Side-chain swaps in a nanobody against a phage head-tail connector protein

The target was a phage gp6-like head-tail connector protein from Hyphomicrobiales. Its binding site combined several helices with neighboring loops and the C-terminal tail.

Target sequence: MSTISLEDVKAHMNVTIDDDDALIQSKIDAAEEWVGNYTGKALSRYESDTPSASVPESLKEAVRQLVAWLYQNREASIATQNITIILESSPGLFDLMRPHREWVF

Starting nanobody (VHH) sequence: EVQLVESGGGVVQPGRSLRLSCAASGFTLSDYEMHWVRQAPGKGLEWIGNIFVGDLKDYNPSLKSLVTISRDDSTNTLYLQMNSLRAEDTAIYYCARADGPVNSLGYSGNLLAYWGKGTLVTVSS

Predicted starting complex, target first:
């Protein structure tokens, strides 16, 4: 189950129809996975590690932006050849995620 | 086989500059997130910065004015330029590669899976 709701993402993209709900949900799942891989902490761990805490709003916004891009480019995936294109299309995206990076040495 | 070999370390006077090199083999540098990390005597590891896809760079805020990371794709070599060196910059400097290429399903941005042996920099009068 994704941390970012389908309704939240649909509102962000101004999508009012339900025909693509399964597609959008799959893009949410992919975006959350990639954001977690980039930062080093799965979004689900924010809630489980600290029950009163929540996912940072900047990471939620990063997911919304990634899903919007993936929805416009339905056959692409984040984990393929598209990272440079995503950076150019969403220039603030990495600034939203970078402060939350955790390193494993 | 993945190999990272740092060089360019040595004894340098305070206030001077030094450029370290990291020769990479067994992979294409530009496909991976690359990092510099240092360890001062008796201290833990300190992240210096990285270079990501599209030449995007990020630095430890405490070192940002001191350091610059670059790479030369034609020689598959990563560089760390250090300026205005101080005694507290004495450390072993490592280059490290993230686990998996940036564009793969196996990408793990937080794991520094492959390391060089390091090169010693001593800043001393």
């Amino acid at each position: 189950m994704s941390t970012i709701s389908l309704e939240d993402v649909k509102a962000h993209m101004n999508v009012t129809i339900d025909d693509d709900d399964a597609l959008i949900q799959s893009k949410i799942d992919a975006a959350e996975e990639w954001v977690g891989n980039y930062t080093g902490k799965a979004l689900s761990r924010y809630e489980s590690d600290t029950p009163s805490a929540s996912v940072p709003e900047s990471l939620k916004e990063a997911v919304r932006q990634l899903v919007a891009w993936l929805y416009q480019n339905r056959e692409a995936s984040i984990a393929t050849q598209n990272i440079t294109i995503i950076l150019e299309s969403s220039p603030g995206l990495f600034d939203l995620m970078r402060p939350h990076r955790e390193w494993v040495f | 086989e993945v190999q990272l070999v740092e060089s360019g370390g040595g004894v340098v006077q305070p206030g001077r500059s030094l450029r370290l090199s990291c020769a990479a083999s067994g992979f294409t540098l530009s496909d991976y997130e690359m990092h510099w990390v240092r360890q001062a005597p008796g201290k833990g590891l300190e992240w210096i910065g990285n270079i990501f896809v599209g030449d995007l760079k990020d630095y430890n805020p405490s070192l940002k004015s001191l350091v610059t990371i670059s790479r030369d794709d034609s020689t598959n070599t990563l560089y760390l330029q250090m300026n205005s060196l101080r005694a507290e910059d004495t450390a072993i400097y490592y280059c490290a590669r993230a686990d998996g290429p940036v564009n793969s399903l196996g990408y793990s941005g937080n794991l520094l899976a492959y390391w060089g042996k390091g090169t010693l920099v001593t800043v001393s009068s």

The helices of the target presented W34, N37, Y38, T80, I83, T84, L87, F94 and R98, and its tail ran from R101 to F105. Numbering is sequential along each chain and follows no antibody scheme. All structures and binding outcomes here came from a structure prediction model, and none was measured.

Each design made a few swaps in the template, meaning the best binder found up to that point. Swapped residues always belong to the binder.

The first design combined L56->R in CDR2 with N103->P and N110->D in CDR3. L56 had rested on target F94 and N103 on target T80, while N110 lay against target G40 and shared a backbone hydrogen bond with V104. Predicted binding was much weaker. No reliable pose emerged, though placing a charge where leucine had covered an aromatic ring may have contributed.

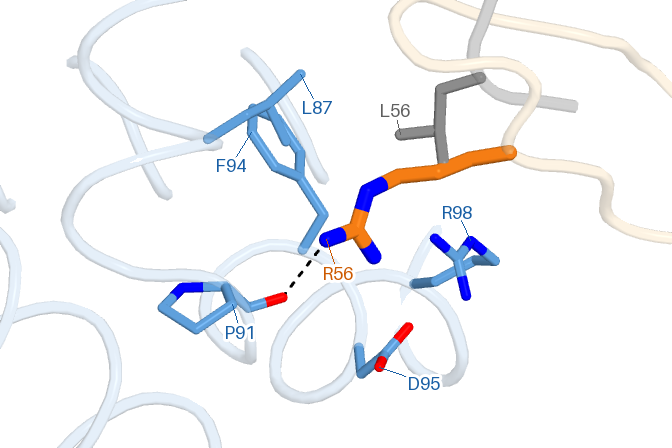
The L56->R swap, with the old side chain in gray, the new one in orange, and target residues including L87, F94 and R98 in blue. Throughout, dashed lines are the polar contacts of just the one model drawn; some don't hold up in repeat predictions, and the text doesn't count them.

Next came H35->Y, L56->Q and Y107->L. H35 had touched target W103, L56 had covered target F94, and Y107 had packed against target W34 and Y38 while hydrogen bonding to N37 and R101. This design was expected to be a weaker binder. Its placement was uncertain, but leucine lacks both the ring and the hydroxyl that probably suited tyrosine to that partly aromatic, partly polar patch.

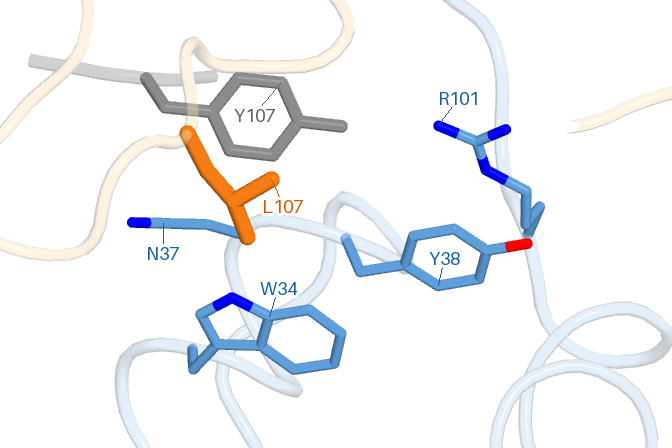
Y107->L beside target W34, N37, Y38 and R101.

The third design carried F52->V, D58->L and L105->I. F52 had sat among target W34, Y38 and F94, D58 had formed a salt bridge with target R98, and L105 had no lasting contact. Predicted binding was reduced. The complex could not be modelled with confidence, although a smaller side chain among the aromatics and a missing charge partner were both plausible costs.

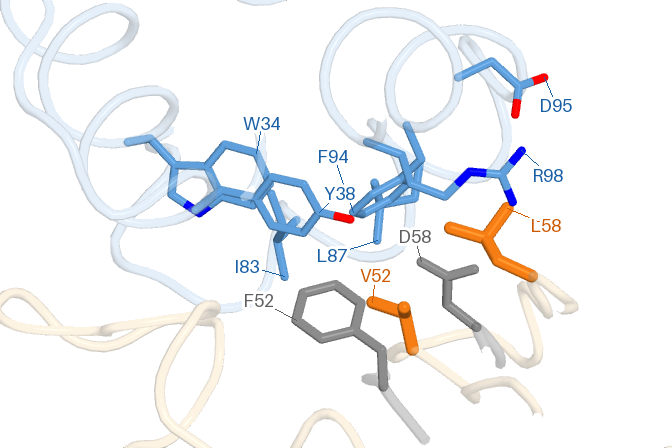
F52->V and D58->L with target W34, Y38, F94 and R98.

N103->F, L111->N and L112->N all fell in CDR3. The old residues had touched target T80, V104 and F105, respectively, and L112 also shared a backbone hydrogen bond with V104. Together the swaps were expected to hurt. No dependable contacts could be read, but polar asparagines probably made poor partners for the greasy end of the target's tail.

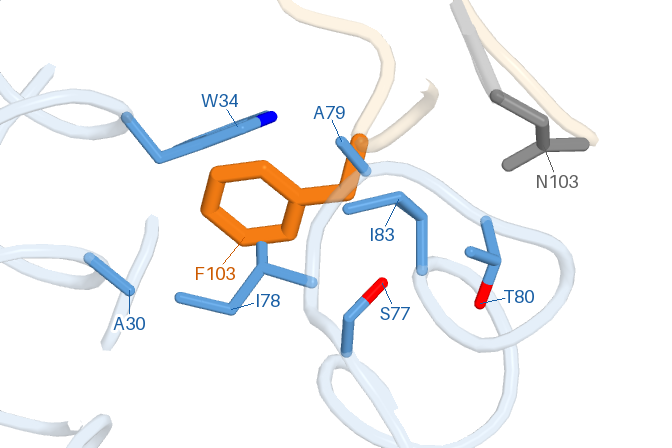
N103->F laid onto the template's pose, near target W34, T80 and I83.

Another design brought together F52->W, S104->R and L111->F. F52 had occupied the target's aromatic cluster, S104 had no steady partner, and L111 had leaned on target V104. Predicted binding was weaker. The pose was unresolved, so crowding by the larger side chains remained only a guess.

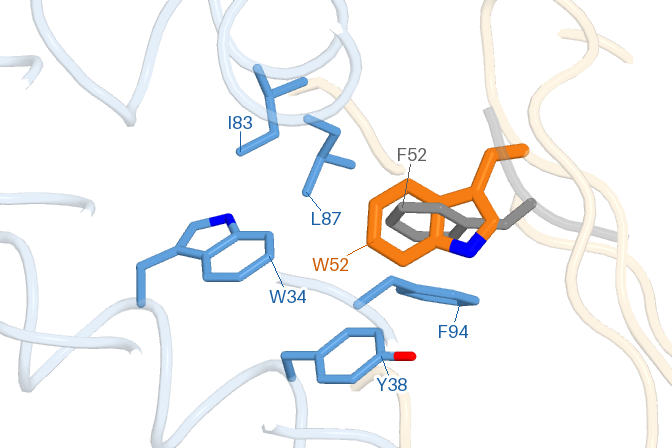
F52->W among target W34, Y38, I83, L87 and F94.

The sixth design made the swaps D58->S, L105->V and G109->H. D58 had paired with target R98, L105 had made no consistent contact, and the backbone of G109 had hydrogen bonded to target N37 and R101. The result was expected to be a weaker binder. It had no trustworthy pose, but serine cannot keep a salt bridge, and histidine may have hindered the close backbone approach that glycine allows.

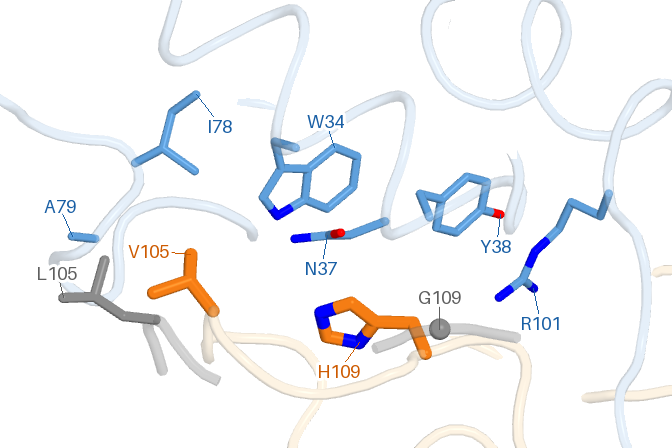
G109->H and L105->V near target W34, N37, Y38 and R101.

N50->Y, F52->M and L112->W followed. N50 had only grazed target R101 and W103, F52 had met the target's aromatic cluster, and L112 had held target V104 and F105. Predicted binding was reduced. With no clear placement to inspect, added bulk near the tail and the loss of a ring at binder position 52 were equally possible causes.

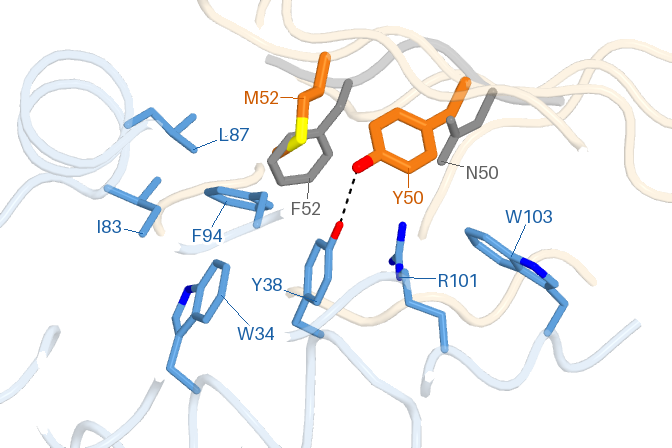
F52->M and N50->Y with target W34, Y38, F94, R101 and W103.

The eighth design paired P101->D with N103->G in CDR3. P101 had made no stable contact, while N103 had rested against target T80. Predicted binding was improved, and this design became the template. Binder D101 and the backbone of G103 both hydrogen bonded to target T80. Binder V102 now packed on that threonine too, and framework W47 reached target F105. Removing a rigid proline and adding a flexible glycine may have let the loop settle around T80, although neither swap was tested alone.

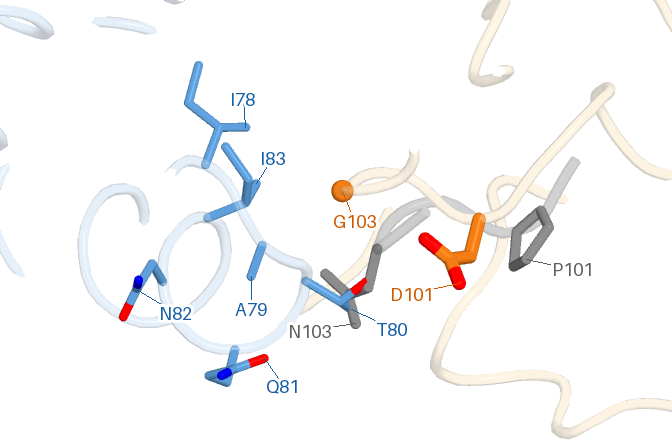
N103->G and P101->D beside the target stretch from I78 to I83.

The new template then received F52->Y, L56->F and L111->M. In it, F52 had contacted target W34, Y38, I83 and F94, L56 had lain on target L87, F94 and R98, and L111 had touched target V104. These swaps were expected to hurt. No convincing pose was found, but an extra hydroxyl and a bulkier neighbor may have fitted the largely nonpolar patch poorly.

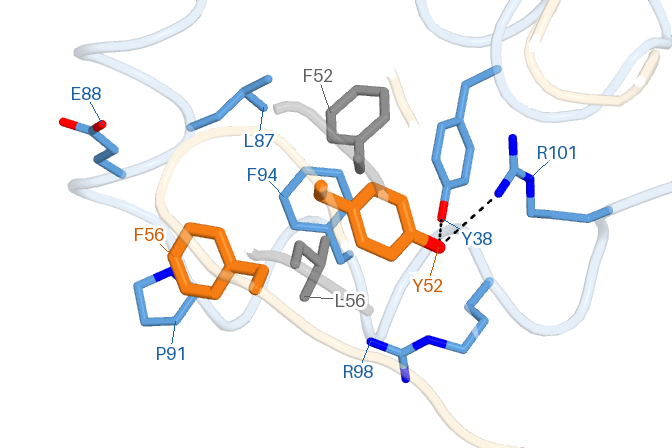
F52->Y and L56->F near target Y38, L87, F94 and R98.

The tenth design combined G54->L, V102->S and G103->N. G54 had brushed target T84 and L87. V102 had packed on target T80 and made a backbone hydrogen bond to W34, and the G103 backbone had bonded to target T80. Predicted binding was weaker. L54 packed against target T84 and L87, and N103 touched target I83 and hydrogen bonded to T84, but S102 kept only faint contacts and binder F52 lost target I83. The looser hold around T80 probably outweighed the gains.

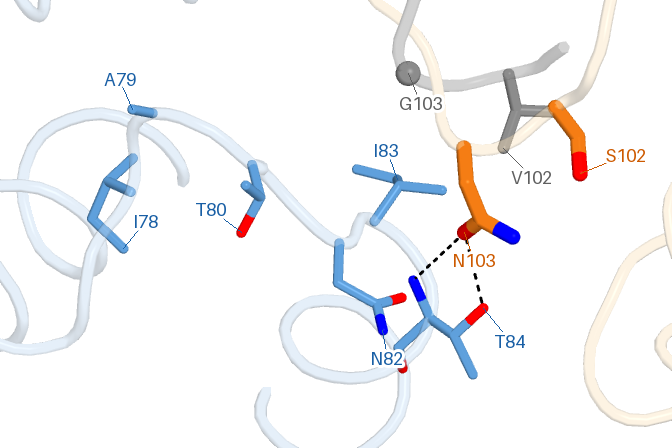
G103->N and V102->S with target T80, I83 and T84.

V53->L, G109->R and L111->F came next. V53 had skimmed the target helix from T80 to L87, G109 had shared a backbone hydrogen bond with target N37, and L111 had sat on target V104. This design was expected to be a weaker binder. L53 reached target I83 and F94, and both R109 and F111 lay on target V104. Despite some gains elsewhere, the bond from position 109 to N37 disappeared, binder F52 lost target W34 and I83, and binder V102 lost target T80. The larger side chains seemed to have displaced more useful contacts.

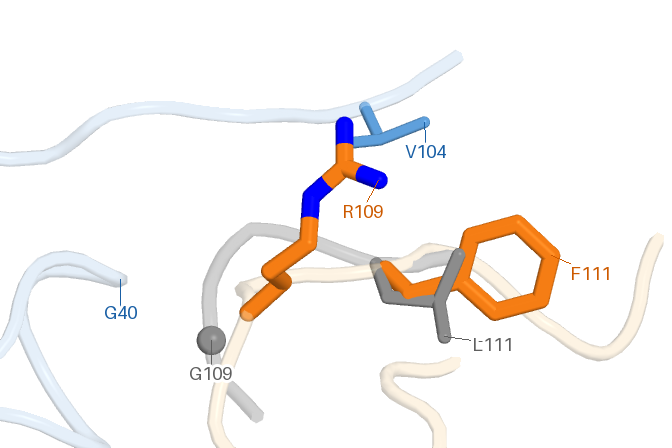
G109->R and L111->F near target G40 and V104, with the old binder laid onto the new pose.

The twelfth design carried F52->Y, Y107->H and L111->I. F52 and Y107 had both pressed on target W34 and Y38, with Y107 also bonding to target N37 and R101, and L111 had touched target V104. Predicted binding was greatly reduced. The pose was too uncertain to interpret, but altering both rings that met the same aromatic patch was a likely cause.

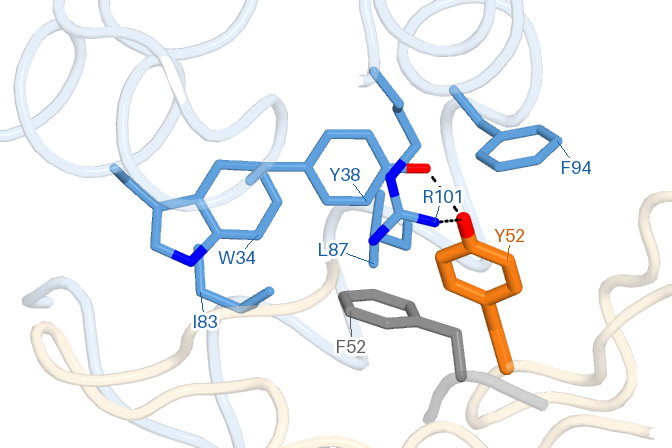
F52->Y with target W34, Y38, I83, L87, F94 and R101.

D31->S, G54->L and L112->A changed one residue in each CDR. D31 had packed against target T80, G54 had scarcely reached target T84 and L87, and L112 had rested on target F105. Predicted binding was stronger, and all three swaps passed into the template. L54 covered target T84, L87 and E88, A112 kept target F105, and S31 only grazed target T80. Binder H35 gained target F105 and binder F52 gained target L87. The binder's K57 backbone bonded to target R98, while D58 stopped packing on it. Leucine plausibly filled empty space over the helix, though the tenth design had shown that it did not guarantee a gain.

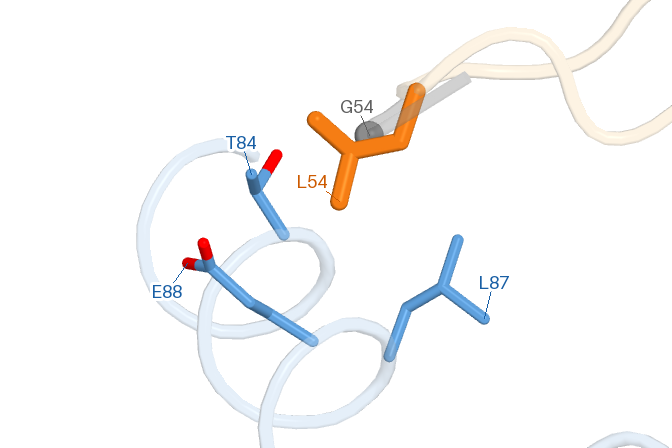
G54->L facing target T84, L87 and E88.

On this template, G103->N, Y107->S and N110->L were made together. G103 had bonded to target T80, Y107 had covered target W34, N37 and Y38, and N110 had touched target G40 and W103 while bonding to the E102 backbone. The design was expected to be a much weaker binder. N103 shifted to target W34, Q81 and I83, S107 hardly reached target N37, and L110 kept only target G40. A few contacts formed elsewhere, but binder F52 lost target I83 and L87. Giving up both aromatic packing and well-placed hydrogen bonds probably accounted for the drop.

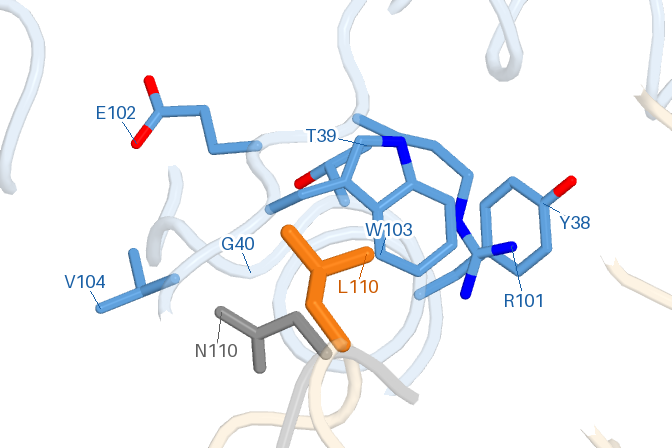
N110->L beside target G40, E102, W103 and V104.

The fifteenth design paired V102->S with G103->R. V102 had packed on target T80 and I83 and bonded to W34, and the G103 backbone had bonded to target T80. Predicted binding was far weaker. S102 merely brushed target I83, R103 skimmed target Q81 to I83, and binder F52 again lost target I83 and L87. This turn appeared to need a compact nonpolar residue followed by glycine.

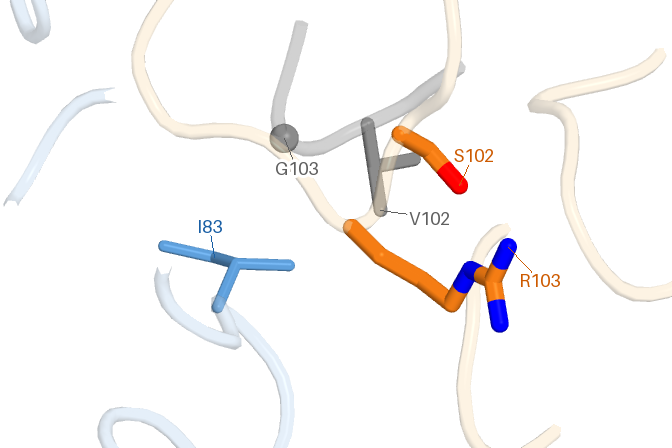
G103->R and V102->S near target I83, with the old binder laid onto the new pose.

Then came N50->L, F52->A and Y107->Q. N50 had lain against target W103, F52 had spanned target W34, Y38, I83, L87 and F94, and Y107 had covered target W34, N37 and Y38. The swaps were expected to hurt badly. No reliable complex was obtained, but removing both rings presumably left much of the target's hydrophobic face uncovered.

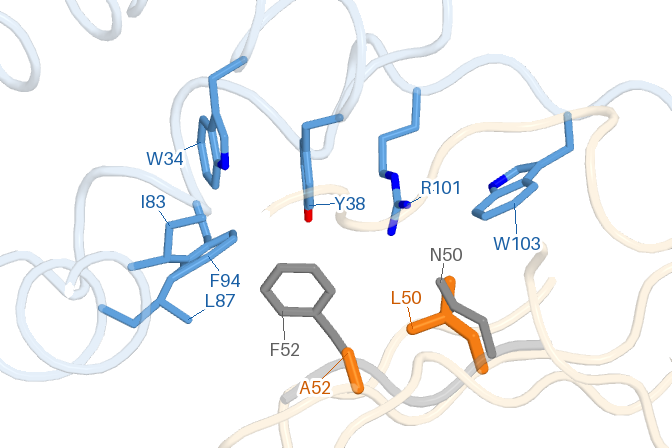
F52->A and N50->L with target W34, Y38, F94 and W103.

H35->Y and G103->F made up the seventeenth design. H35 had contacted target W103 and F105, and G103 had offered its backbone to target T80. Predicted binding was sharply reduced. The binder's position was uncertain, so a lack of room for the larger rings could only be suspected.

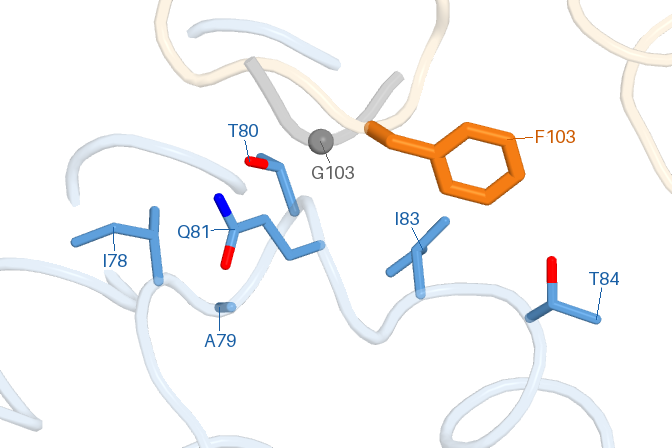
G103->F near target T80, Q81, I83 and T84.

The next design trimmed two side chains with V102->A and N110->G. V102 had rested on target T80 and I83, and N110 had met target G40, E102 and W103. Predicted binding was much weaker. A102 made only glancing contact with target W34 and I83, and G110 was left with a backbone hydrogen bond to target V104. Binder F52 lost target I83 and L87, and binder L56 lost target R98, suggesting that these CDR3 side chains also helped seat CDR2.

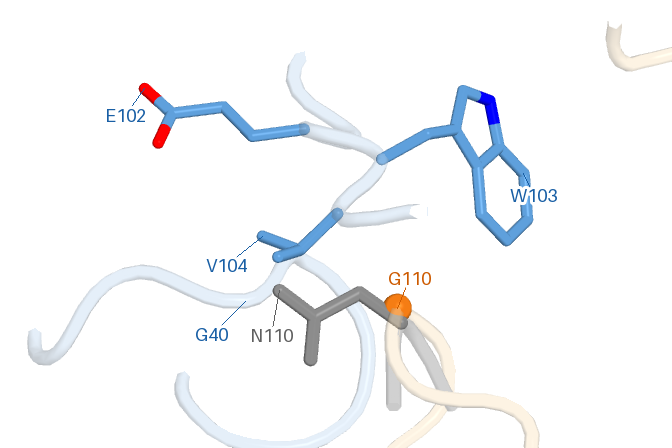
N110->G with target G40, E102, W103 and V104.

The nineteenth design combined L29->F, S108->K and L111->I. L29 had no regular contact, while S108 and L111 had lightly touched target N37 and V104, respectively. It was expected to be a stronger binder and became the template. The new residues engaged the target no more than the old ones, and the only added contact was binder D58 against target W103. The contacts did not clearly explain the gain.

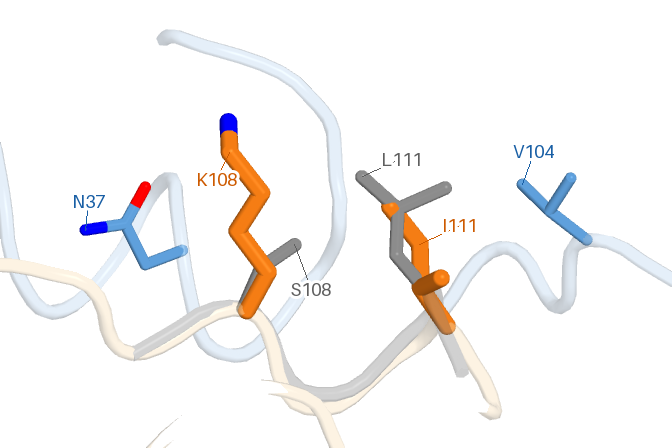
L111->I and S108->K near target V104 and N37.

That design was the best overall, and its predicted binding was far stronger than that of the starting nanobody. It carried L29->F, D31->S, G54->L, P101->D, N103->G, S108->K, L111->I and L112->A, and its interface was modelled with confidence.

Final sequence: EVQLVESGGGVVQPGRSLRLSCAASGFTFSSYEMHWVRQAPGKGLEWIGNIFVLDLKDYNPSLKSLVTISRDDSTNTLYLQMNSLRAEDTAIYYCARADGDVGSLGYKGNIAAYWGKGTLVTVSS

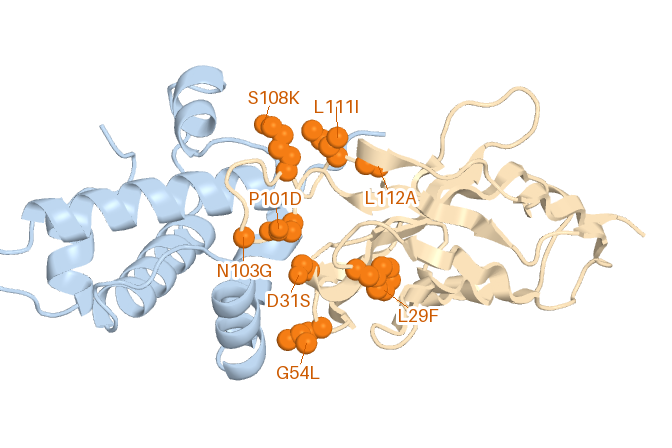
The whole final complex, with the target in pale blue, the binder in pale orange, and side chains that differ from the start as orange spheres.

The predictions favored a binder that covered the target's helical face with aromatic and aliphatic side chains. Binder F52 sat among target W34, Y38, I83, L87 and F94, and binder Y107 covered target W34, N37 and Y38. Leucines at binder positions 54 and 56 extended that cover toward target T84 and R98. Acidic residues at binder positions 33 and 58 supplied salt bridges to target R101 and R98.

Around target T80, the favored CDR3 had aspartate at 101, valine at 102 and glycine at 103. Further along, binder G109 bonded to the backbone of target N37, and binder N110 bonded to the backbone of the tail. The tail's W103 and F105 rested on binder H35, V37, W47, N50 and W115, with alanine sufficient at position 112.

The predictions disfavored designs that replaced binder F52 or Y107, even with other aromatics, or that altered H35, L56 or N110. The same held for removing the charge at D58, shrinking V102, or putting a side chain on G103 or G109. Because swaps always came in groups, these were recurring patterns and not isolated effects. New contacts were generally not expected to help when they pulled binder F52 off the helix or loosened the loop around target T80.